# A nanobody against a Verrucomicrobiota acylphosphatase

The target, an acylphosphatase from Verrucomicrobiota, has this sequence: MKKRIFFLKCLYEGDVQGVGFRYKAFQFAQTFPVKGFIKNMPDGRVQLEVEGESTDVLAFKKALDQAMTSHIQHTTVENTWRTASFASFDIAH

The starting nanobody has this sequence: QVQLVESGGGLVQPGRSLRLSCAASGYTLSGVGVAWYRQAPGKQRELVASILLESLTYYADSVKGRFTISRDNGKNTVYLQMNSLKPEDTAVYYCNVPQKGYWGQGTQVTVSS

Folding the sequences together gives this model.
Amino acid sequence: MKKRIFFLKCLYEGDVQGVGFRYKAFQFAQTFPVKGFIKNMPDGRVQLEVEGESTDVLAFKKALDQAMTSHIQHTTVENTWRTASFASFDIAH
Amino acid sequence: QVQLVESGGGLVQPGRSLRLSCAASGYTLSGVGVAWYRQAPGKQRELVASILLESLTYYADSVKGRFTISRDNGKNTVYLQMNSLKPEDTAVYYCNVPQKGYWGQGTQVTVSS
Repeated sequence: MKKRIFFLKCLYEGDVQGVGFRYKAFQFAQTFPVKGFIKNMPDGRVQLEVEGESTDVLAFKKALDQAMTSHIQHTTVENTWRTASFASFDIAH
Repeated sequence: QVQLVESGGGLVQPGRSLRLSCAASGYTLSGVGVAWYRQAPGKQRELVASILLESLTYYADSVKGRFTISRDNGKNTVYLQMNSLKPEDTAVYYCNVPQKGYWGQGTQVTVSS
């Protein structure tokens, strides 16, 4: 029986590209049991998609947000529960 | 054969300190993300702290300012310094390599008068 896990999608706006945002997310993801990706968007935003147990996903997002707080002006957040679909956490291009 | 072995737990009074150690064999912890979790009876396991680099750490709100995670790569060991312990810190503490799913056996910490 496939277990449903927490999925979170974030779109970060602000001074978020070219400042190490994606690398910081990748580094934090190595210390949380989460999978997904982080990606620069052509419109200047950064897209995060991440899944795992809800407490782990939310702790990961909190860690990343705190580390990048001076660069983030606005974040659009969507969440749902779904079957896991990522094998790792990667920087997408 | 990867082993993570926690040690340093015990029974202490509130306000005291303990230092937990997580020693790895069969796997090099240098450059690797390591986390401490804890689990009290009847409760879900919760993330306490994690470290990748000295400047890239995470702490749960309930322990921030009281606990410090650190590593000694020369001893292939990660530490959790636990100061100002409270009864609610009572749990089995586990170290874990999140990206590999390696877990230690746990060490009991009991904070009680």

Residues are numbered sequentially along each chain, without an antibody numbering scheme. The structures are models, and every effect on binding is computed from them rather than measured.

The site on the target includes a helical stretch from Gln27 to Thr31, the loop residues Phe32 and Pro33, and the helical residues Asp56, Ala59, Lys62 and Ala63. The nanobody meets it mainly with CDR2 and CDR3. From its framework, Tyr37 hydrogen-bonds to target Asp56, Leu47 rests against target Phe32, and Asp61 forms a salt bridge with target Lys62.

Each mutant is made from and compared with the reference, the best design so far, which at first is the starting nanobody.

## The CDRs around target residues 27 to 33

What happens when the binder's Pro98, in CDR3, changes to Leu? The mutant is a far poorer predicted binder. Proline lies against target Thr31, Phe32 and Pro33, where the helix gives way to a loop, while the leucine mutant cannot be placed reliably on the target. Leucine is also nonpolar, so the loss suggests that proline's compact ring or its restraint of the backbone matters here.

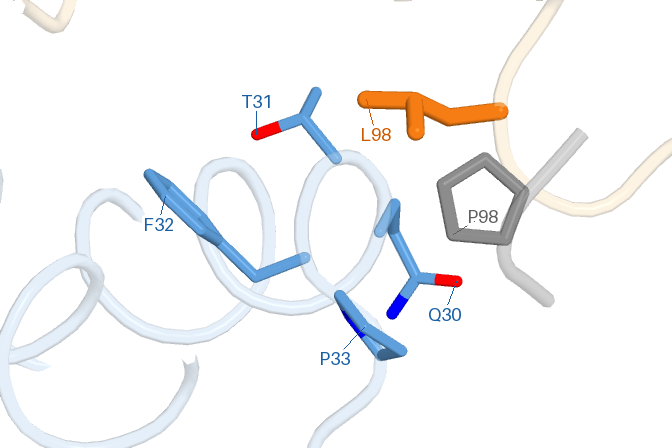
Pro98 to Leu beside target Gln30, Thr31, Phe32 and Pro33, with the old side chain in gray, the new one in orange and the target's residues in blue. Throughout, dashed lines are the polar contacts of just the one model drawn; only those that persist from model to model count as bonds in the text.

How does Thr57 to Ile, in CDR2, fare? It is predicted to bind worse. Threonine only grazes target Phe28, and with isoleucine the binding arrangement is uncertain. The change replaces a hydroxyl with a larger nonpolar group, but so faint a contact does not explain the result.

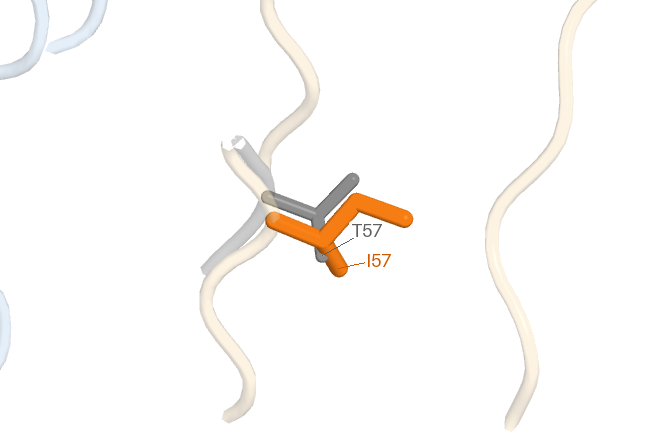
Thr57 to Ile, with no target residue close enough to be drawn.

What about Gly33 to Lys in CDR1, together with Ile51 to Leu in CDR2? The pair is computed to be strongly unfavorable. In the reference, Gly33 brushes target Gln30 and Thr31, and Ile51 brushes Thr31. The mutant has no dependable pose. A long, charged lysine may not fit where glycine has no side chain, although the two changes cannot be judged separately.

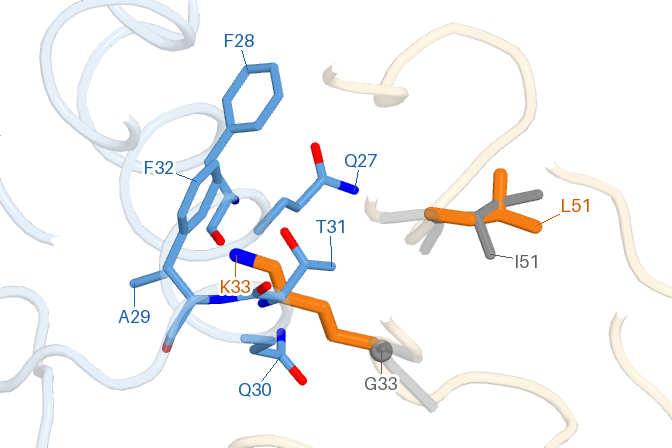
Gly33 to Lys and Ile51 to Leu, laid onto the earlier design's pose near target Gln27 through Phe32.

What does Tyr58 to Leu do in CDR2? Predicted binding is about the same, and the reference stays as it is. Tyrosine lies against target Phe32, Ala59 and Ala63. Leucine keeps Phe32 and Ala63 and trades Ala59 for Phe28, while the binder's Gln99 gains a hydrogen bond to the backbone of target Val34. This nonpolar patch seems to accept an aliphatic side chain as readily as an aromatic one.

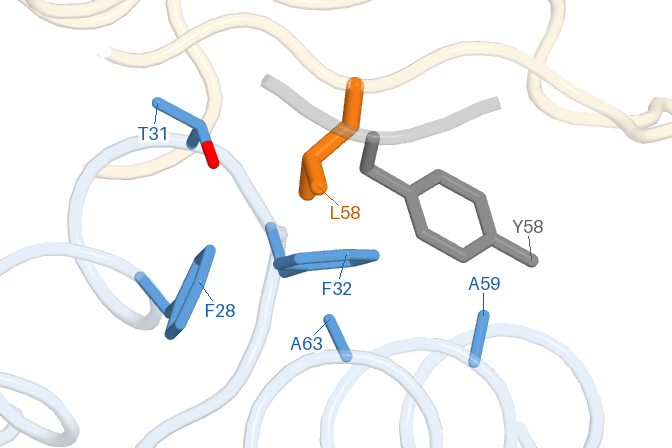
Tyr58 to Leu among target Phe28, Thr31, Phe32, Ala59 and Ala63.

And Leu52 to Gln, also in CDR2? This mutant is predicted to bind more weakly. Leucine sits against target Gln27, whereas glutamine leaves the complex without a well-defined pose. Although Gln27 ends in a polar amide, its stem is hydrocarbon, and a nonpolar neighbor may suit it better than another amide does.

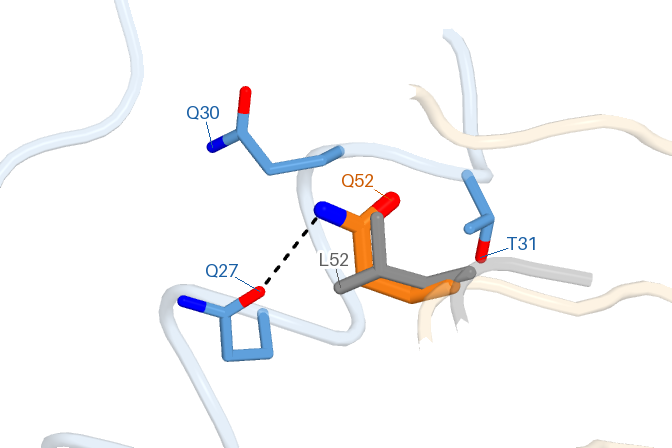
Leu52 to Gln near target Gln27, Gln30 and Thr31.

What is the effect of Lys100 to Tyr in CDR3? The change is predicted to destabilize the complex. Lysine has no lasting contact with the target, and the tyrosine mutant's position is uncertain, so contacts offer no explanation. An indirect effect on charge or loop shape is possible.

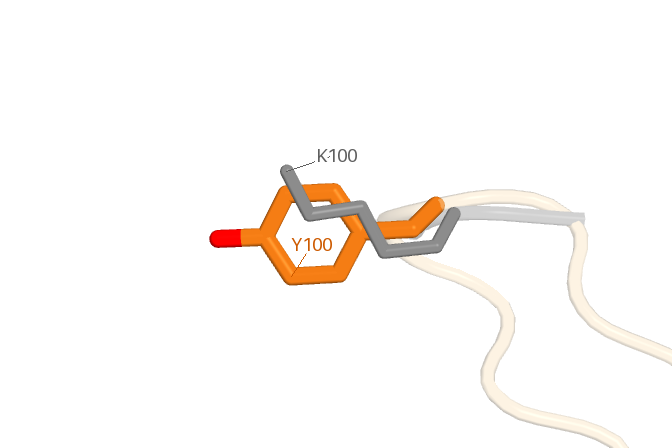
Lys100 to Tyr, with no target residue near enough to appear.

How does Ser50 to Ala, in CDR2, compare with the reference? It is a poorer predicted binder. Serine hydrogen-bonds to target Thr31, and the alanine mutant yields no trustworthy pose. Alanine is essentially serine without its hydroxyl, so losing that bond is the likely cost.

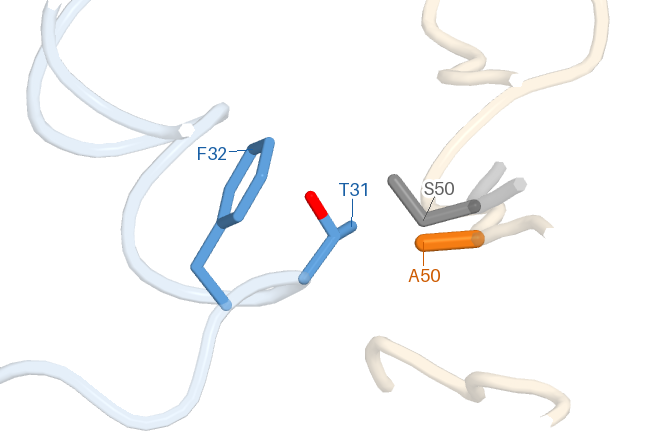
Ser50 to Ala beside target Thr31 and Phe32.

What follows from changing Pro98 to Asp? The mutant is predicted to bind far worse. Proline's fit against target Thr31, Phe32 and Pro33 again gives way to an uncertain arrangement. Burying a charge there would probably be costly, but uncharged leucine also does badly, which points to the loss of proline itself. The starting nanobody remains the reference.

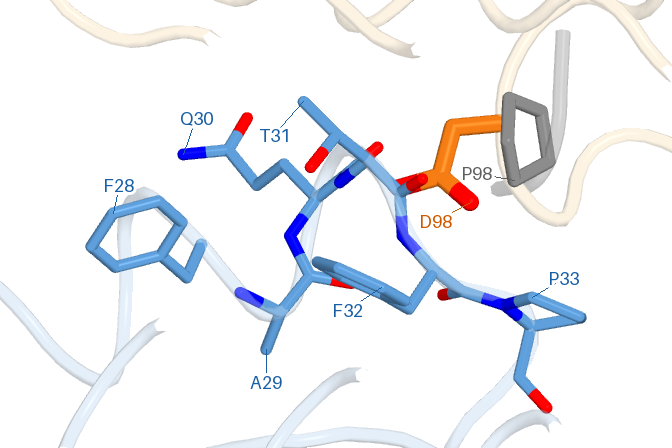
Pro98 to Asp, laid onto the earlier design's pose next to target Phe28 through Pro33.

## CDR2 residues 53 to 57 and the target helix

What happens with Glu54 to Pro and Leu56 to Phe together? The mutant is predicted to bind more tightly and becomes the reference. Neither glutamate nor proline at 54 holds a steady contact with the target. At 56, leucine lies against target Gln27 and Phe28, and phenylalanine keeps these while reaching Lys24. The broad ring plausibly covers more of the helix, and proline may stiffen the CDR2 turn, but neither change is tested alone.

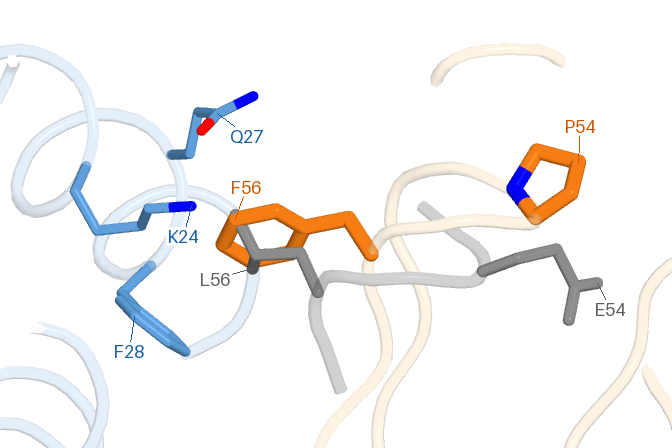
Leu56 to Phe and Glu54 to Pro, with target Lys24, Gln27 and Phe28.

How do Gly33 to Gln and Phe56 to Asp fare as a pair? They are predicted to destabilize the complex greatly. The reference has Gly33 just within reach of target Gln30 and Thr31, and Phe56 against target Lys24, Gln27 and Phe28. The mutant cannot be positioned with confidence. Glutamine may crowd the helix, and aspartate replaces a broad nonpolar surface with a small charged group. Either or both could be responsible.

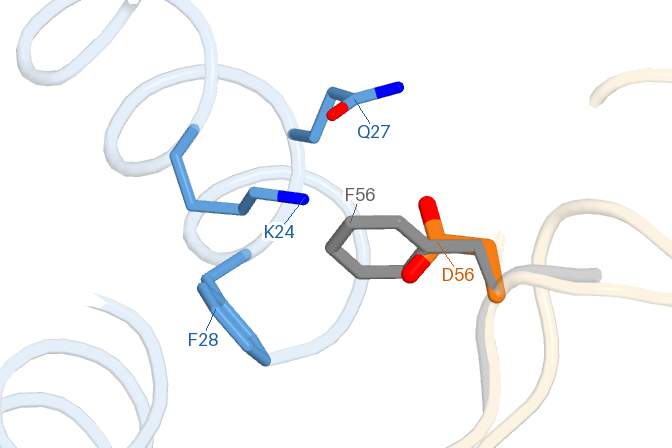
Phe56 to Asp, laid onto the earlier design's pose beside target Lys24, Gln27 and Phe28.

What does Leu53 to Asn do? It is computed to be favorable, and it is carried into the reference. Both residues make only glancing contact with target Gln27. The differences appear elsewhere: the binder's Phe56 now also meets target Tyr23, and its Tyr58 picks up target Ala59, as in the starting design. Asparagine is common in turns and may let CDR2 settle more closely against the target.

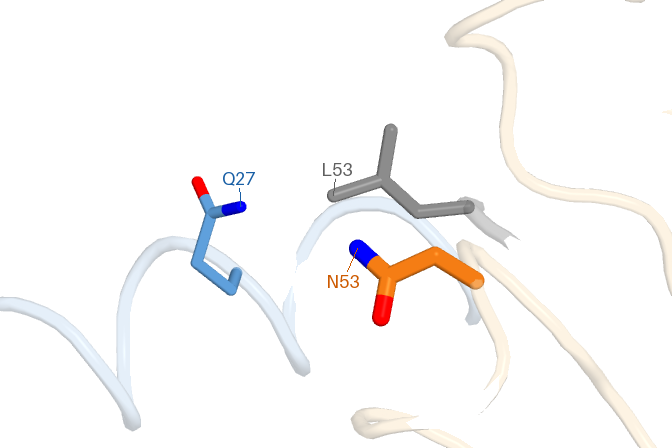
Leu53 to Asn near target Gln27.

What about Phe56 to Arg? The mutant is a much poorer predicted binder. Phenylalanine spans target Tyr23, Lys24, Gln27 and Phe28, while arginine gives no reliable pose. A flexible, charged side chain is probably a poor substitute for the ring on this surface, and it may also be repelled by Lys24.

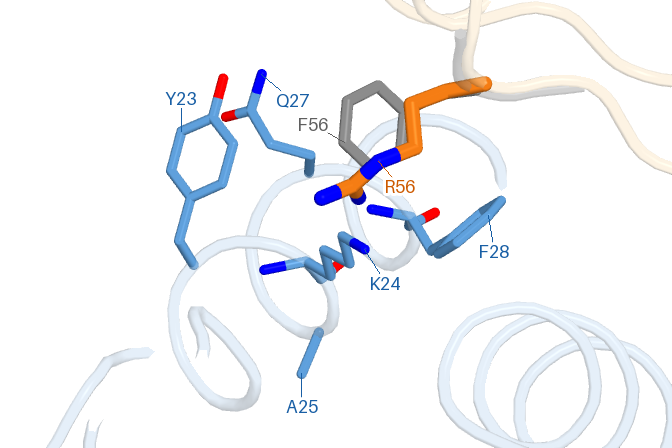
Phe56 to Arg, laid onto the earlier design's pose by target Tyr23, Lys24, Ala25, Gln27 and Phe28.

And Phe56 to Met? It is predicted to bind more weakly. Methionine keeps the contacts with target Lys24, Gln27 and Phe28 but loses Tyr23. The smaller penalty than with arginine suggests that nonpolar character does part of the job, with the flat ring supplying the rest.

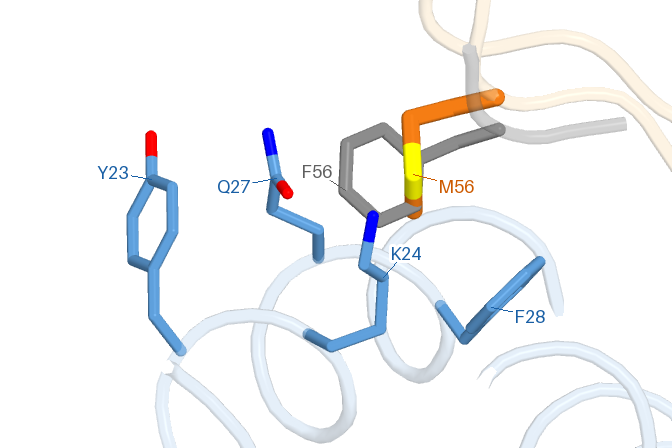
Phe56 to Met among target Tyr23, Lys24, Gln27 and Phe28.

How does Thr57 to Ile fare in the present reference? Here it is predicted to stabilize the complex, and this mutant becomes the reference. Isoleucine, like threonine, only skims target Phe28, so the contacts do not account for the gain. The same change is computed to be unfavorable in the starting nanobody, which lacks Asn53, Pro54 and Phe56. Its effect therefore seems to depend on the surrounding loop.

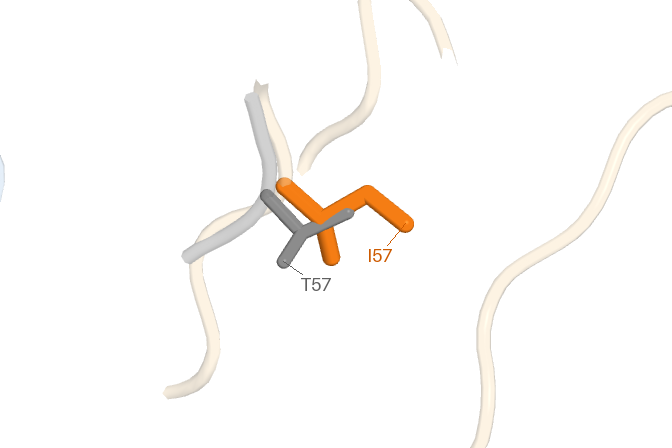
Thr57 to Ile, with no target residue within drawing range.

What comes of Phe56 to His combined with Gln99 to Tyr in CDR3? The mutant is predicted to bind much worse. In the reference, Phe56 covers target Tyr23, Lys24, Gln27 and Phe28, and Gln99 rests against target Gln30. No convincing pose emerges for the mutant. Histidine is smaller and more polar than phenylalanine, and tyrosine is bulkier than glutamine, but their separate effects are unknown.

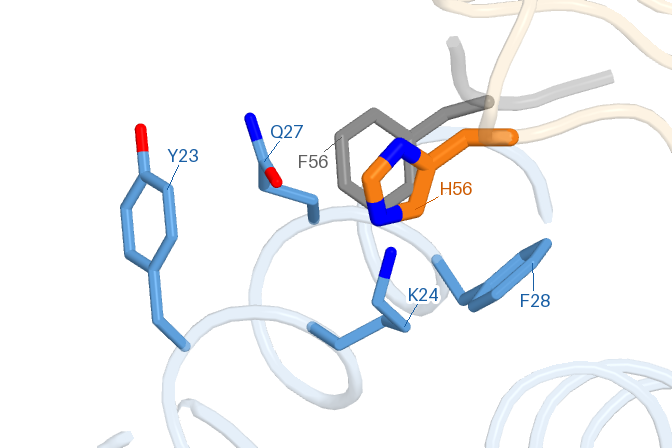
Phe56 to His near target Tyr23, Lys24, Gln27 and Phe28.

## CDR2 residue 50 and target Thr31

What happens when Ser50 changes to Gly? The change is computed to be highly unfavorable. Serine both hydrogen-bonds to target Thr31 and nestles against it, whereas glycine hardly reaches it. The binder's Tyr37 gains contact with target Pro33, but its Tyr58 loses target Ala59. As with alanine, the missing hydrogen bond is a likely cause, and glycine may also leave a gap and loosen the backbone.

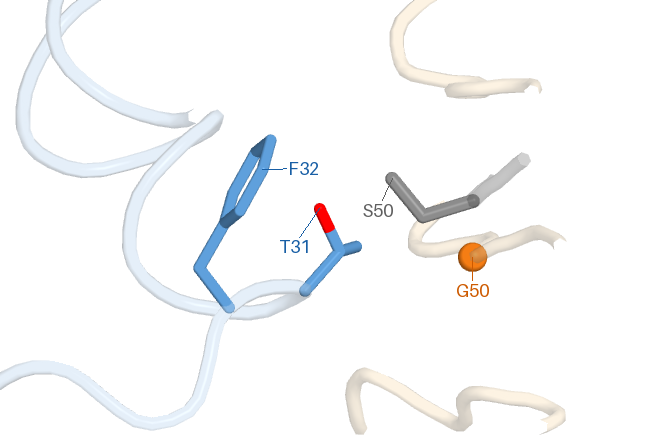
Ser50 to Gly beside target Thr31 and Phe32.

What does Ser50 to Asn do? The mutant is a better predicted binder and becomes the reference. Asparagine keeps serine's hydrogen bond and close fit to target Thr31, adds a hydrogen bond to that residue's backbone, and reaches target Phe32. The binder's Tyr58 also gains contact with target Lys62. A longer side chain ending in an amide, which can both donate and accept hydrogen bonds, appears to engage this end of the helix more fully.

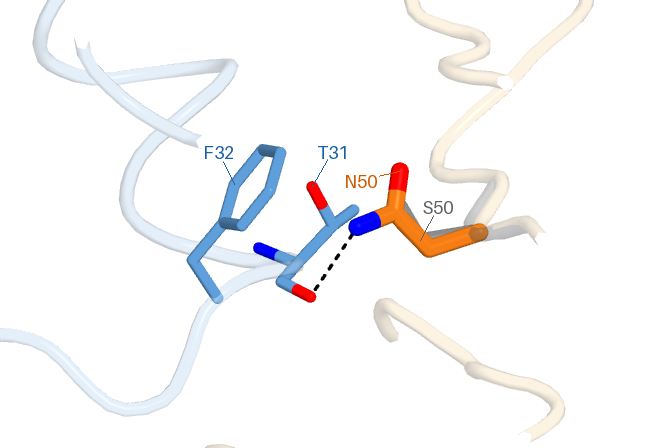
Ser50 to Asn with target Thr31 and Phe32.

## The whole interface

The best design overall carries Ser50 to Asn, Leu53 to Asn, Glu54 to Pro, Leu56 to Phe and Thr57 to Ile, all in CDR2. It is predicted to bind far better than the starting nanobody, and its interface is modelled with confidence.

Its sequence is: QVQLVESGGGLVQPGRSLRLSCAASGYTLSGVGVAWYRQAPGKQRELVANILNPSFIYYADSVKGRFTISRDNGKNTVYLQMNSLKPEDTAVYYCNVPQKGYWGQGTQVTVSS

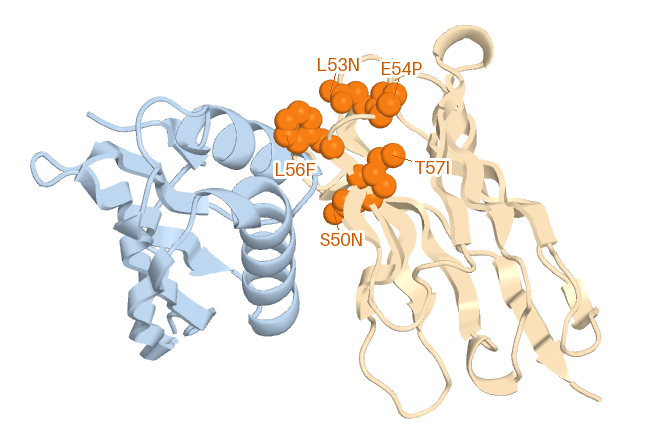
The whole final complex, with the target in pale blue, the binder in pale orange and the side chains that differ from the start as orange spheres.

## What this target wants from a binder

The predictions favor a nonpolar aromatic ring at binder position 56, spread across target Tyr23, Lys24, Gln27 and Phe28. At 50 they favor a small hydrogen-bonding side chain facing target Thr31, with asparagine ahead of serine. They favor keeping Pro98 against target Thr31, Phe32 and Pro33, and Leu52 against target Gln27, Gln30 and Thr31. Position 58 takes either tyrosine or leucine over target Phe32 and Ala63, at least in the starting design.

Around these, the models favor Asn53, Pro54 (tested only with Phe56) and Ile57 (favorable only in the altered loop), all of which make little or no contact. The framework's Tyr37, Leu47 and Asp61 keep their target partners in the final model, though no mutant tests them.

The predictions argue against replacing Pro98, removing the polar group at 50, or putting arginine or methionine at 56, glutamine at 52 or tyrosine at 100. Larger residues at 33, aspartate or histidine at 56, and tyrosine at 99 also call for caution, although each is seen only alongside another change.